# Nanobody variants against a Leptospira formyl transferase domain protein

The target was a formyl transferase domain protein from Leptospira.

Target sequence: MSKPKIIILTSRKWNEWIANDSEIRNISEPKLIASIEEFKLEALVEFEPEFIFVPHWSFVIPGAIFSKFRTVIFHMTDLPYGRGGSPLQNLIQRGQAKTKISAIECGEGLDTGAVYCKQDLDLYGSAEEIFLRASKVIRSMIVKILVERMEPIPQRGEVTEFKRRKPDESDLTGKKWENGTELYDFIRMLDAPGYPKAFIDLGEFRIELSEVFIKQEGLKGTFEIRKKIL

Starting nanobody, numbered sequentially along the chain: QVQLQESGGGLVQAGGSLRLSCAASGFTVRDADMGWYRQAPGKEREFVAAILIDGDTYYADSVKGRFTISRDNAKNTVYLQMNSLKPEDTAVYYCAALGLANYSGYSYWGQGTQVTVSS

Co-folded model of the target and the binder:
Amino acid sequence: MSKPKIIILTSRKWNEWIANDSEIRNISEPKLIASIEEFKLEALVEFEPEFIFVPHWSFVIPGAIFSKFRTVIFHMTDLPYGRGGSPLQNLIQRGQAKTKISAIECGEGLDTGAVYCKQDLDLYGSAEEIFLRASKVIRSMIVKILVERMEPIPQRGEVTEFKRRKPDESDLTGKKWENGTELYDFIRMLDAPGYPKAFIDLGEFRIELSEVFIKQEGLKGTFEIRKKIL
Amino acid sequence: QVQLQESGGGLVQAGGSLRLSCAASGFTVRDADMGWYRQAPGKEREFVAAILIDGDTYYADSVKGRFTISRDNAKNTVYLQMNSLKPEDTAVYYCAALGLANYSGYSYWGQGTQVTVSS
Repeated sequence: MSKPKIIILTSRKWNEWIANDSEIRNISEPKLIASIEEFKLEALVEFEPEFIFVPHWSFVIPGAIFSKFRTVIFHMTDLPYGRGGSPLQNLIQRGQAKTKISAIECGEGLDTGAVYCKQDLDLYGSAEEIFLRASKVIRSMIVKILVERMEPIPQRGEVTEFKRRKPDESDLTGKKWENGTELYDFIRMLDAPGYPKAFIDLGEFRIELSEVFIKQEGLKGTFEIRKKIL
Repeated sequence: QVQLQESGGGLVQAGGSLRLSCAASGFTVRDADMGWYRQAPGKEREFVAAILIDGDTYYADSVKGRFTISRDNAKNTVYLQMNSLKPEDTAVYYCAALGLANYSGYSYWGQGTQVTVSS
């Protein structure tokens, strides 16, 4: 019984553990690629991976690579519902308490690839906490794809698309809030590395909010004040 | 309003140097993966350099040792120092703010700045 060769492709340190997970290593020959400098077509051709699994990758994946190697990306919605950018933030703003992660083929179309599987994901906590939880779910999905020798199935159902969230939409200034839960959700959904934090501008200074908790009579959290850059 | 504005391009002789700047507004460059891509006529846009949120830097093989990416958080600006320029470096250079997800996160591109290296 030969173990399939796989790539774990990620630019986030919290996903790197997947390549060293005992069950992943028991059922496959994993190789971690954690930098763009390692992500080269010639090296991939030499290694001959059966799959490239992408928990997260900050860079463009070239067509020359995903056309030659089965490349699996993970999108935080029940596809074809919620195609597009900023899926977590869009879900939390819609009041969702949970979602699915869809493992799909990487291709030229935005989140249109055939689906290998879907798994539930709870959306409690900060965006960072949710991404860490998602890393564990993604590892389980990779195991399932390999063990069950899954073939992907074209997406079916009503397509909906999310608008890509823009950084200036993190401004709390002057917005009306219906309740503390809505404000709590707005702050926590932006509380992760690589996301523009919820903020309030005070003249030349910006107050950034994070680590928010619900208290009996309101919210408690952390702020950082920095001089604005025009 | 979110903008990325490149500057510093121009005409330079082979062996010369240029410093590209990417001034960001509407977000903090410290909290984003930032990069430079370039596109020569008739070619696809290709990776040049990146600086990630943890401070790690990456370079394409064709520019390694000659180009340096950096950021100045106080000025909210990313730089690309280009030394020992070659005619092959001629391209439009784009600044990019890349999100947490390759295809689904924040992605903003500047308008681009032309770099022309004469032989």

All structures and changes in binding were computed, and none was checked by experiment.

## 1. Ser107Asp

The mutation Ser107Asp replaced a CDR3 serine that had no steady contact with the target. The variant was predicted to bind worse than the starting design, which remained the running best. The model could not place it reliably, so no contact explained the loss.

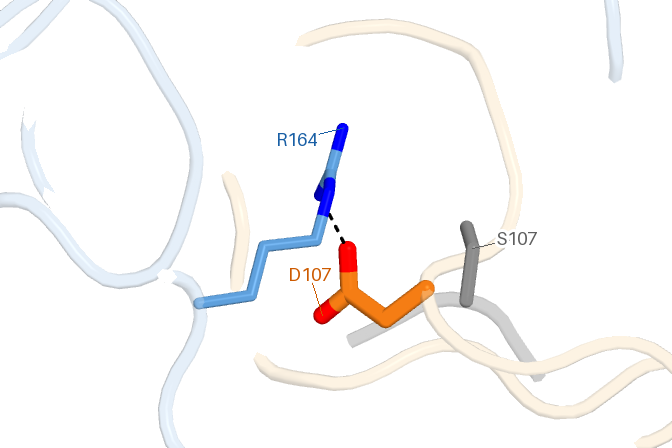
Ser107Asp with target Arg164, showing the old side chain in gray, the new one in orange and the target in blue. Each close-up shows one of several predicted models, with close polar atoms joined by dashes; the text follows the consensus of the predictions, so the two can differ.

## 2. Arg30Ser + Gly99Asn + Tyr103Trp

Arg30 in CDR1 lay near the target's like-charged Arg226. In CDR3, Gly99 grazed target His56 and Ser58, and Tyr103 rested against target Ile61 and Cys106. Replacing all three was predicted to weaken binding. No dependable complex emerged, leaving the cause open.

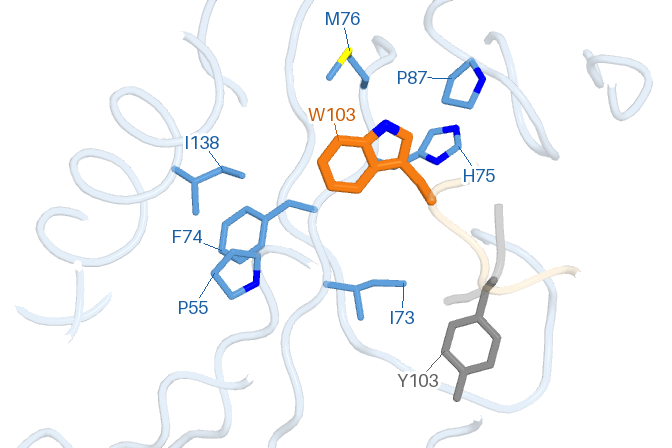
Tyr103Trp laid onto the earlier pose, with target Phe74, His75 and Ile138.

## 3. Asp31Tyr + Ala101Asp

Asp31 in CDR1 made a backbone hydrogen bond to target Gly194 but sat near the target's acidic Glu208, while Ala101 in CDR3 brushed target His56 and Trp57. The variant was predicted to bind far better and became the running best.

In a shifted pose, Tyr31 lay against target Gly194, Tyr195 and Pro196. Asp101 formed a salt bridge with target Arg164 and hydrogen bonds to target Ser86 and, through the backbone, Tyr195. The binder's Asn102 also gained hydrogen bonds to target Arg12 and His56. Relieving one repulsion and adding a charge pair probably helped, although neither mutation was tested alone.

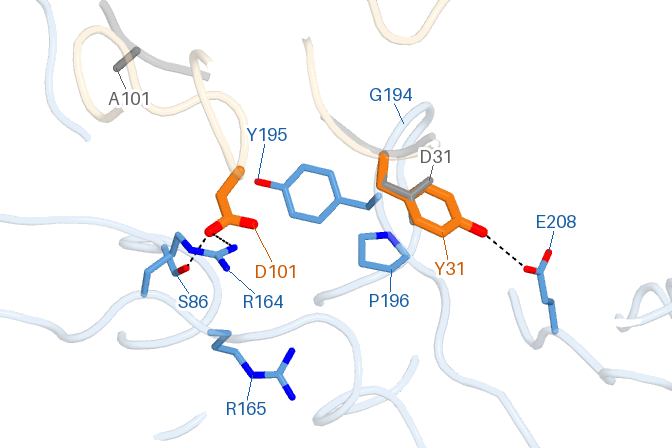
Asp31Tyr + Ala101Asp, with the old binder laid onto the new pose beside target Ser86, Arg164, Tyr195 and Glu208.

## 4. Asn102Val

Besides its bonds to target Arg12 and His56, Asn102 in CDR3 contacted target Trp14. Valine here made a far poorer predicted binder. It scarcely reached His56, the pose moved, and Asp101 lost its bond to target Ser86. The asparagine amide probably anchored the loop in a way that a nonpolar side chain could not.

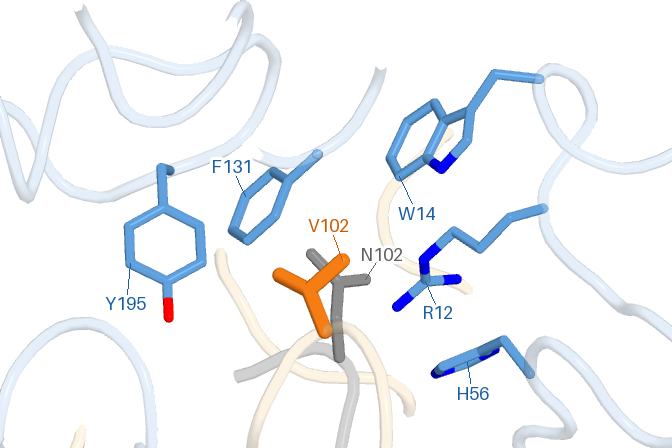
Asn102Val with target Arg12, Trp14 and His56.

## 5. Leu52Trp + Ile53Asn + Tyr58Val

In CDR2, Leu52 touched target Phe59, Ile53 met target Arg12 and Gly194, and Tyr58 covered target Ser35, Ile36 and Glu37. By the model, the triple variant was far less likely to bind. It had no reliable placement, and the loss could not be assigned to any one mutation.

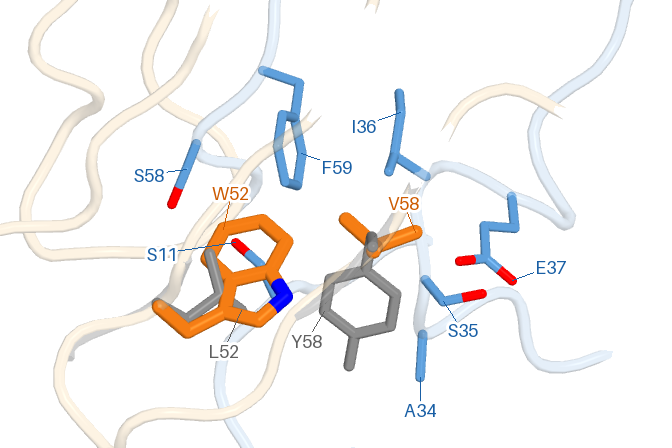
Leu52Trp + Tyr58Val laid onto the earlier pose, with target Ile36, Glu37 and Phe59.

## 6. Tyr31Gly + Leu100Arg

Tyr31 lay along target residues 194 to 196, and Leu100 in CDR3 leaned on target Arg164. The two mutations were predicted to weaken binding greatly. Without a trustworthy structure, the missing ring and repulsion between arginines were only plausible causes.

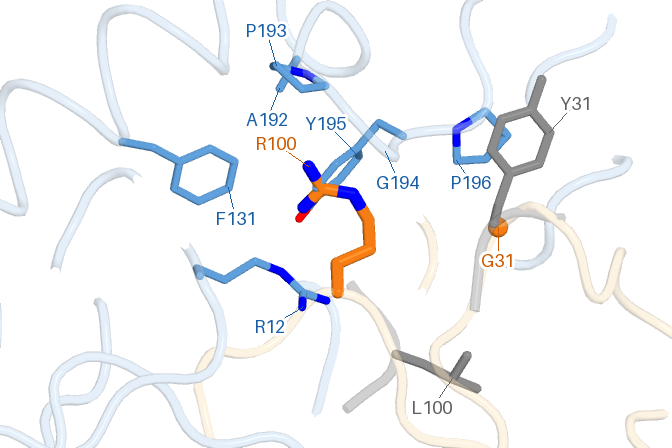
Tyr31Gly + Leu100Arg laid onto the earlier pose, with target Arg12, Phe131 and Tyr195.

## 7. Tyr58Glu + Asp101Glu

Tyr58 covered target residues 35 to 37, while Asp101 held target Ser86 and Arg164. With glutamate at both positions, the nanobody was predicted to bind far worse.

Glu101 still bonded to Ser86 but lacked the salt bridge, perhaps because the longer chain misplaced its charge. Glu58 stayed against target Ser35 and Ile36, but the binder's Tyr59 lost its backbone bond to target Glu37, which now lay near the binder's like-charged Asp61. Either site could have been responsible.

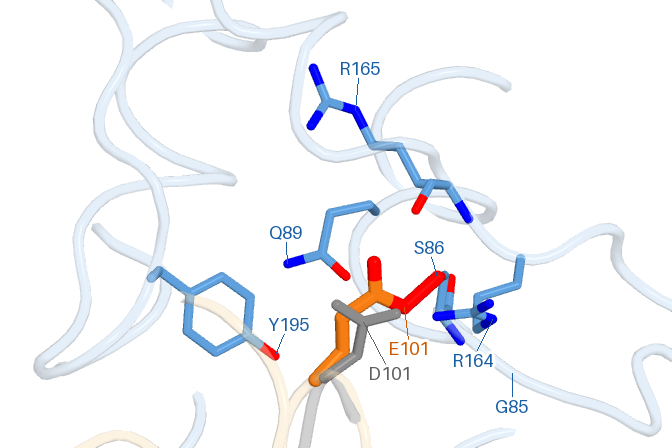
Asp101Glu with target Ser86, Arg164 and Tyr195.

## 8. Tyr31Ser + Leu52Tyr + Gly99Thr

Tyr31 contacted target residues 194 to 196, Leu52 met target Phe59, and Gly99 skimmed target Arg12, His56 and Ser58. The variant was a much poorer predicted binder. Its position was uncertain, so lost surface at 31 and crowding at 52 or 99 remained conjectures.

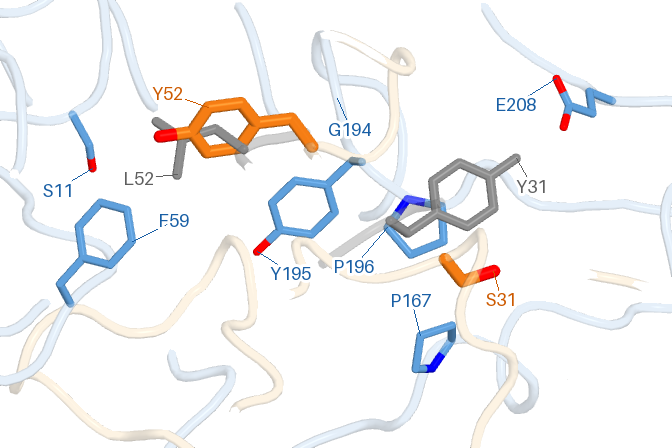
Tyr31Ser + Leu52Tyr with target Phe59, Gly194, Tyr195 and Pro196.

## 9. Asn102Asp + Tyr103Trp

Asn102 bonded to target Arg12. In the running best, Tyr103 sat among target His75, Gly84, Leu110 and Asp111, hydrogen bonding to the last. Mutating both was predicted to weaken binding sharply.

Asp102 kept only the backbone bond to target His56, and Trp103 lay against target Phe74, His75 and Ile138. Losing the bonds to Arg12 and Asp111 probably outweighed any benefit of the larger ring.

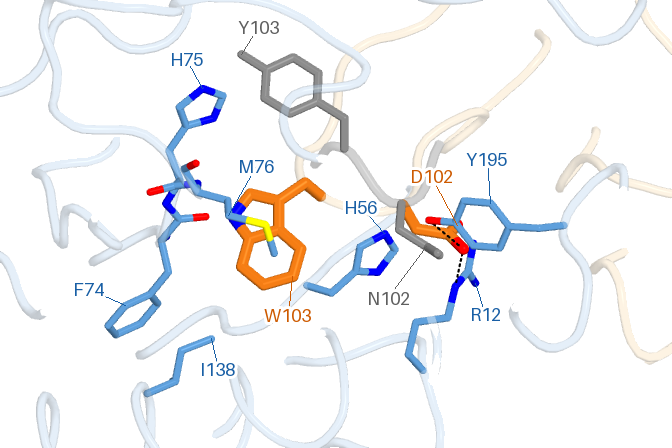
Asn102Asp + Tyr103Trp with target Arg12, His56, Phe74, His75 and Ile138.

## 10. Phe27Val + Thr28Trp + Leu98Met

In CDR1, Phe27 rested on target Pro167, which Thr28 only grazed. Leu98 in CDR3 contacted target Ser58 and Phe59. The variant was predicted to bind worse.

Val27 largely withdrew from Pro167, Trp28 spread over target Pro167, Pro196 and Phe199, and Met98 kept leucine's partners. Elsewhere, the binder's Asp56 lost a salt bridge to target Lys13, and Asn102 its bond to target His56, which may have offset the added surface.

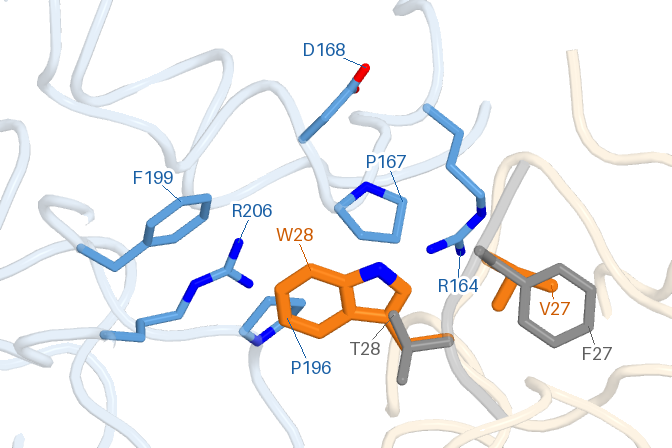
Phe27Val + Thr28Trp with target Pro167, Pro196 and Phe199.

## 11. Tyr31Met + Tyr59Phe

Tyr31 lay on target residues 194 to 196, and Tyr59 in CDR2 bonded through its backbone to target Glu37. Predicted binding was about the same, and the running best was retained. Both replacements preserved these contacts, although the binder's Ser104 lost its bond to target Trp57. Position 31 apparently needed a sizeable uncharged side chain more than a ring.

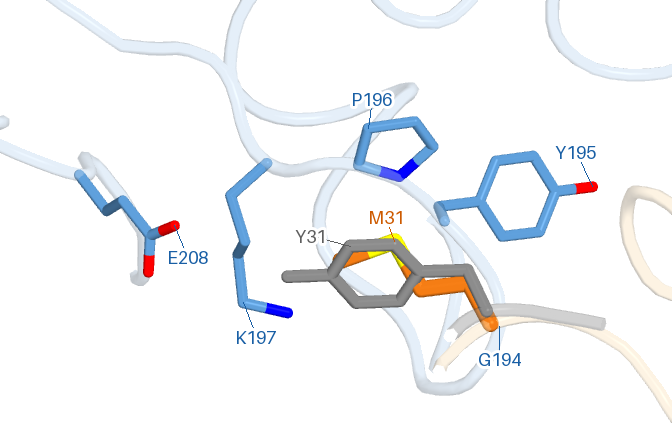
Tyr31Met with target Gly194, Tyr195 and Pro196.

## 12. Tyr58Asp + Asn102Asp + Tyr103Trp

Tyr58 covered target residues 35 to 37, while Asn102 and Tyr103 bonded to target Arg12 and Asp111, respectively. The model rated the variant far less likely to bind. Unlike variant 9, it could not be placed with confidence, hinting that an acid near target Glu37 was a further liability.

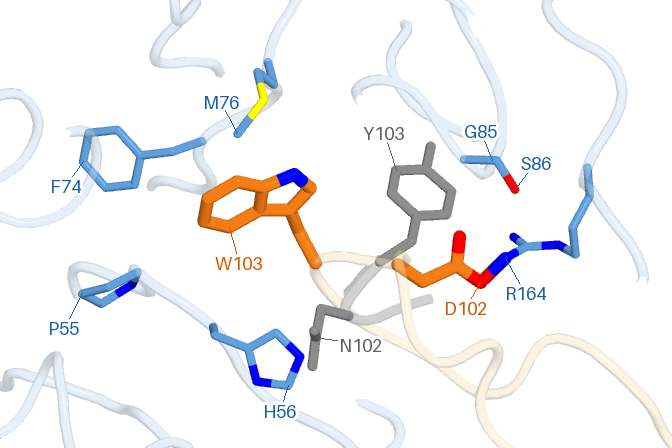
Asn102Asp + Tyr103Trp with target His56, Phe74, Ser86 and Arg164.

## 13. Phe27Thr

This mutation exchanged the ring resting on target Pro167 for a small polar side chain. It was predicted to strengthen binding and was carried forward.

Thr27 only brushed target Arg164 and Pro167. However, the binder's Arg30 gained a salt bridge with target Glu208, and its Ile53 and Asn102 both reached target Pro193. The benefit therefore seemed indirect, perhaps from loops settling differently. Valine had been tried here only alongside other mutations, so the roles of size and polarity remained unresolved.

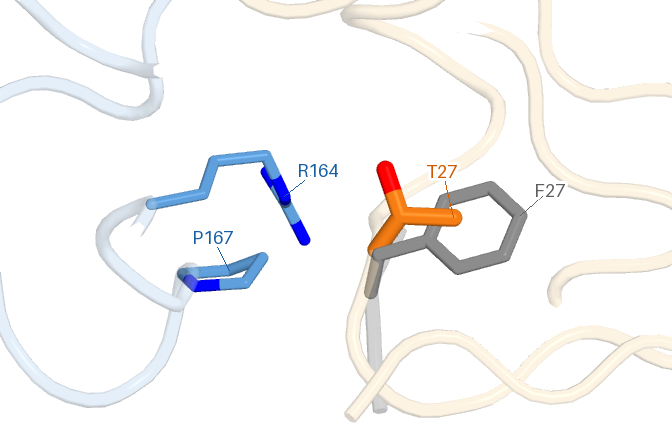
Phe27Thr with target Arg164 and Pro167.

## 14. Tyr31Asp + Leu98Ile + Ser104Gly

Tyr31 now bonded to target Glu208 as well as covering residues 194 to 196. In CDR3, Leu98 touched target Ser58 and Phe59, and Ser104 bonded to the backbone of target Trp57. The variant was predicted to bind much worse.

The pose shifted, Asp31 and Gly104 made only glancing contacts, and the binder's Arg30 lost its salt bridge. Ile98 kept leucine's partners and added target Val60, making the other two mutations the likelier causes.

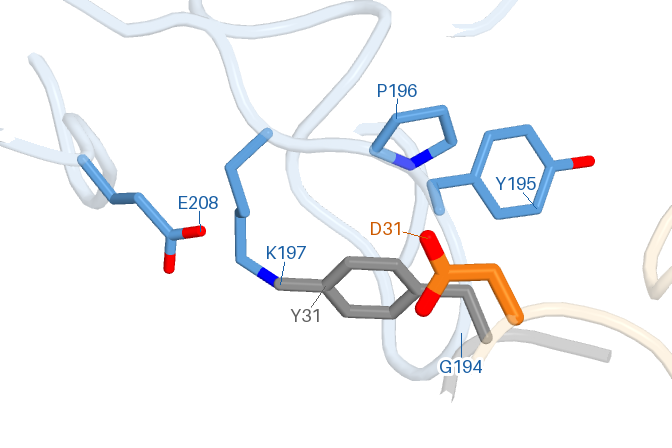
Tyr31Asp with target Tyr195, Pro196 and Glu208.

## 15. Gly105Lys

Gly105 in CDR3 lightly touched target Trp57 and Leu110. Lysine was predicted to weaken binding greatly. It reached target Val60, but the binder's Gly26, Tyr31 and Ile53 lost contacts with target Arg164, Gly194 and Pro193, respectively. Accommodating a long side chain probably disturbed the seating of the other loops.

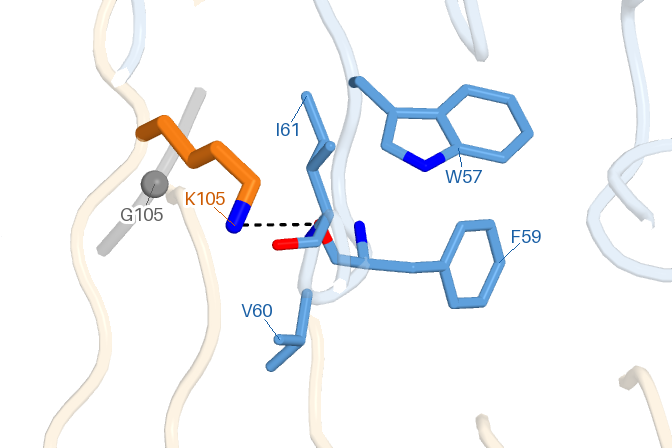
Gly105Lys with target Trp57, Phe59 and Val60.

## 16. Ala50Gly + Ile53Phe + Tyr103His

In CDR2, Ala50 touched target Phe59, and Ile53 met target Arg12 and Pro193. Tyr103 hydrogen bonded to target His75 and Asp111. The variant was a better predicted binder and became the running best.

Gly50 nearly lost Phe59, while Phe53 added target Gly194. His103 kept both hydrogen bonds and gained another to the backbone of target Gly84. A compact polar ring may have suited this pocket, but no mutation was tested separately.

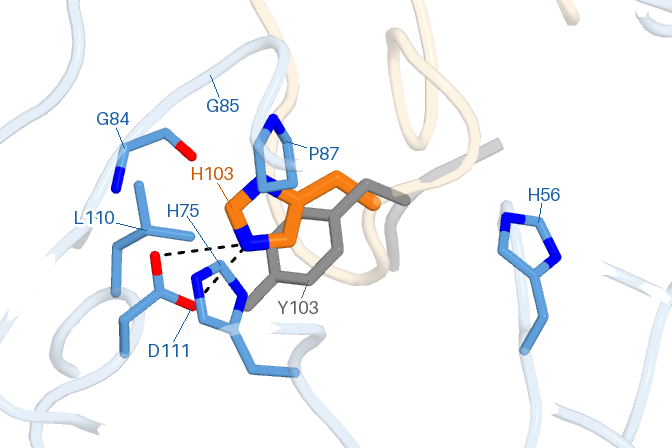
Tyr103His with target His75, Gly84, Leu110 and Asp111.

## The resulting design and its interface

Variant 16 was the best overall and was predicted to bind far better than the start. It carried Phe27Thr + Asp31Tyr + Ala50Gly + Ile53Phe + Ala101Asp + Tyr103His.

Final sequence: QVQLQESGGGLVQAGGSLRLSCAASGTTVRYADMGWYRQAPGKEREFVAGILFDGDTYYADSVKGRFTISRDNAKNTVYLQMNSLKPEDTAVYYCAALGLDNHSGYSYWGQGTQVTVSS

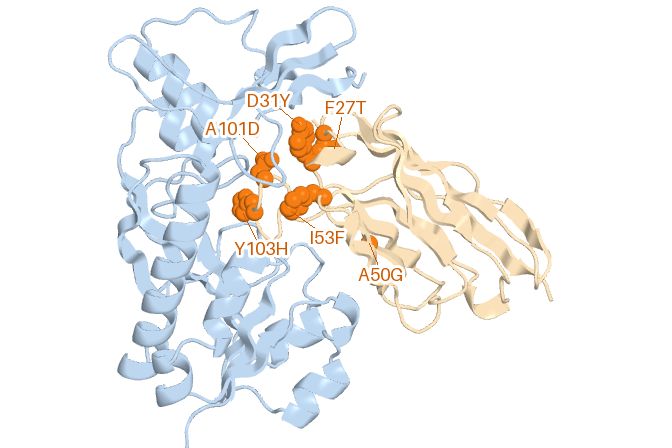
The final complex, with the target pale blue, the binder pale orange and side chains differing from the start as orange spheres.

The predictions favored a polar CDR3: aspartate at 101 for target Ser86 and Arg164, asparagine at 102 for target Arg12, a hydrogen-bonding ring at 103 for target His75 and Asp111, and serine at 104 for the backbone of target Trp57. In CDR1 they favored threonine at 27 and a large uncharged residue at 31, tyrosine or methionine, against target residues 194 to 196.

Nonpolar and aromatic side chains carried much of the remaining modelled interface, with Leu52 and Leu98 on target Phe59, Phe53 by target Pro193, and Tyr58 over target Ile36. The binder's Asp33, Asp61 and Lys64 paired with target Arg12, Lys40 and Glu37, respectively, but were never varied.

The predictions argued most directly against valine at 102, lysine at 105 and aspartate at 107, each tested alone. Small or acidic residues at 31, acids at 58, larger rings at 52, glutamate at 101 and tryptophan at 103 were also disfavored, though only in combination with other mutations.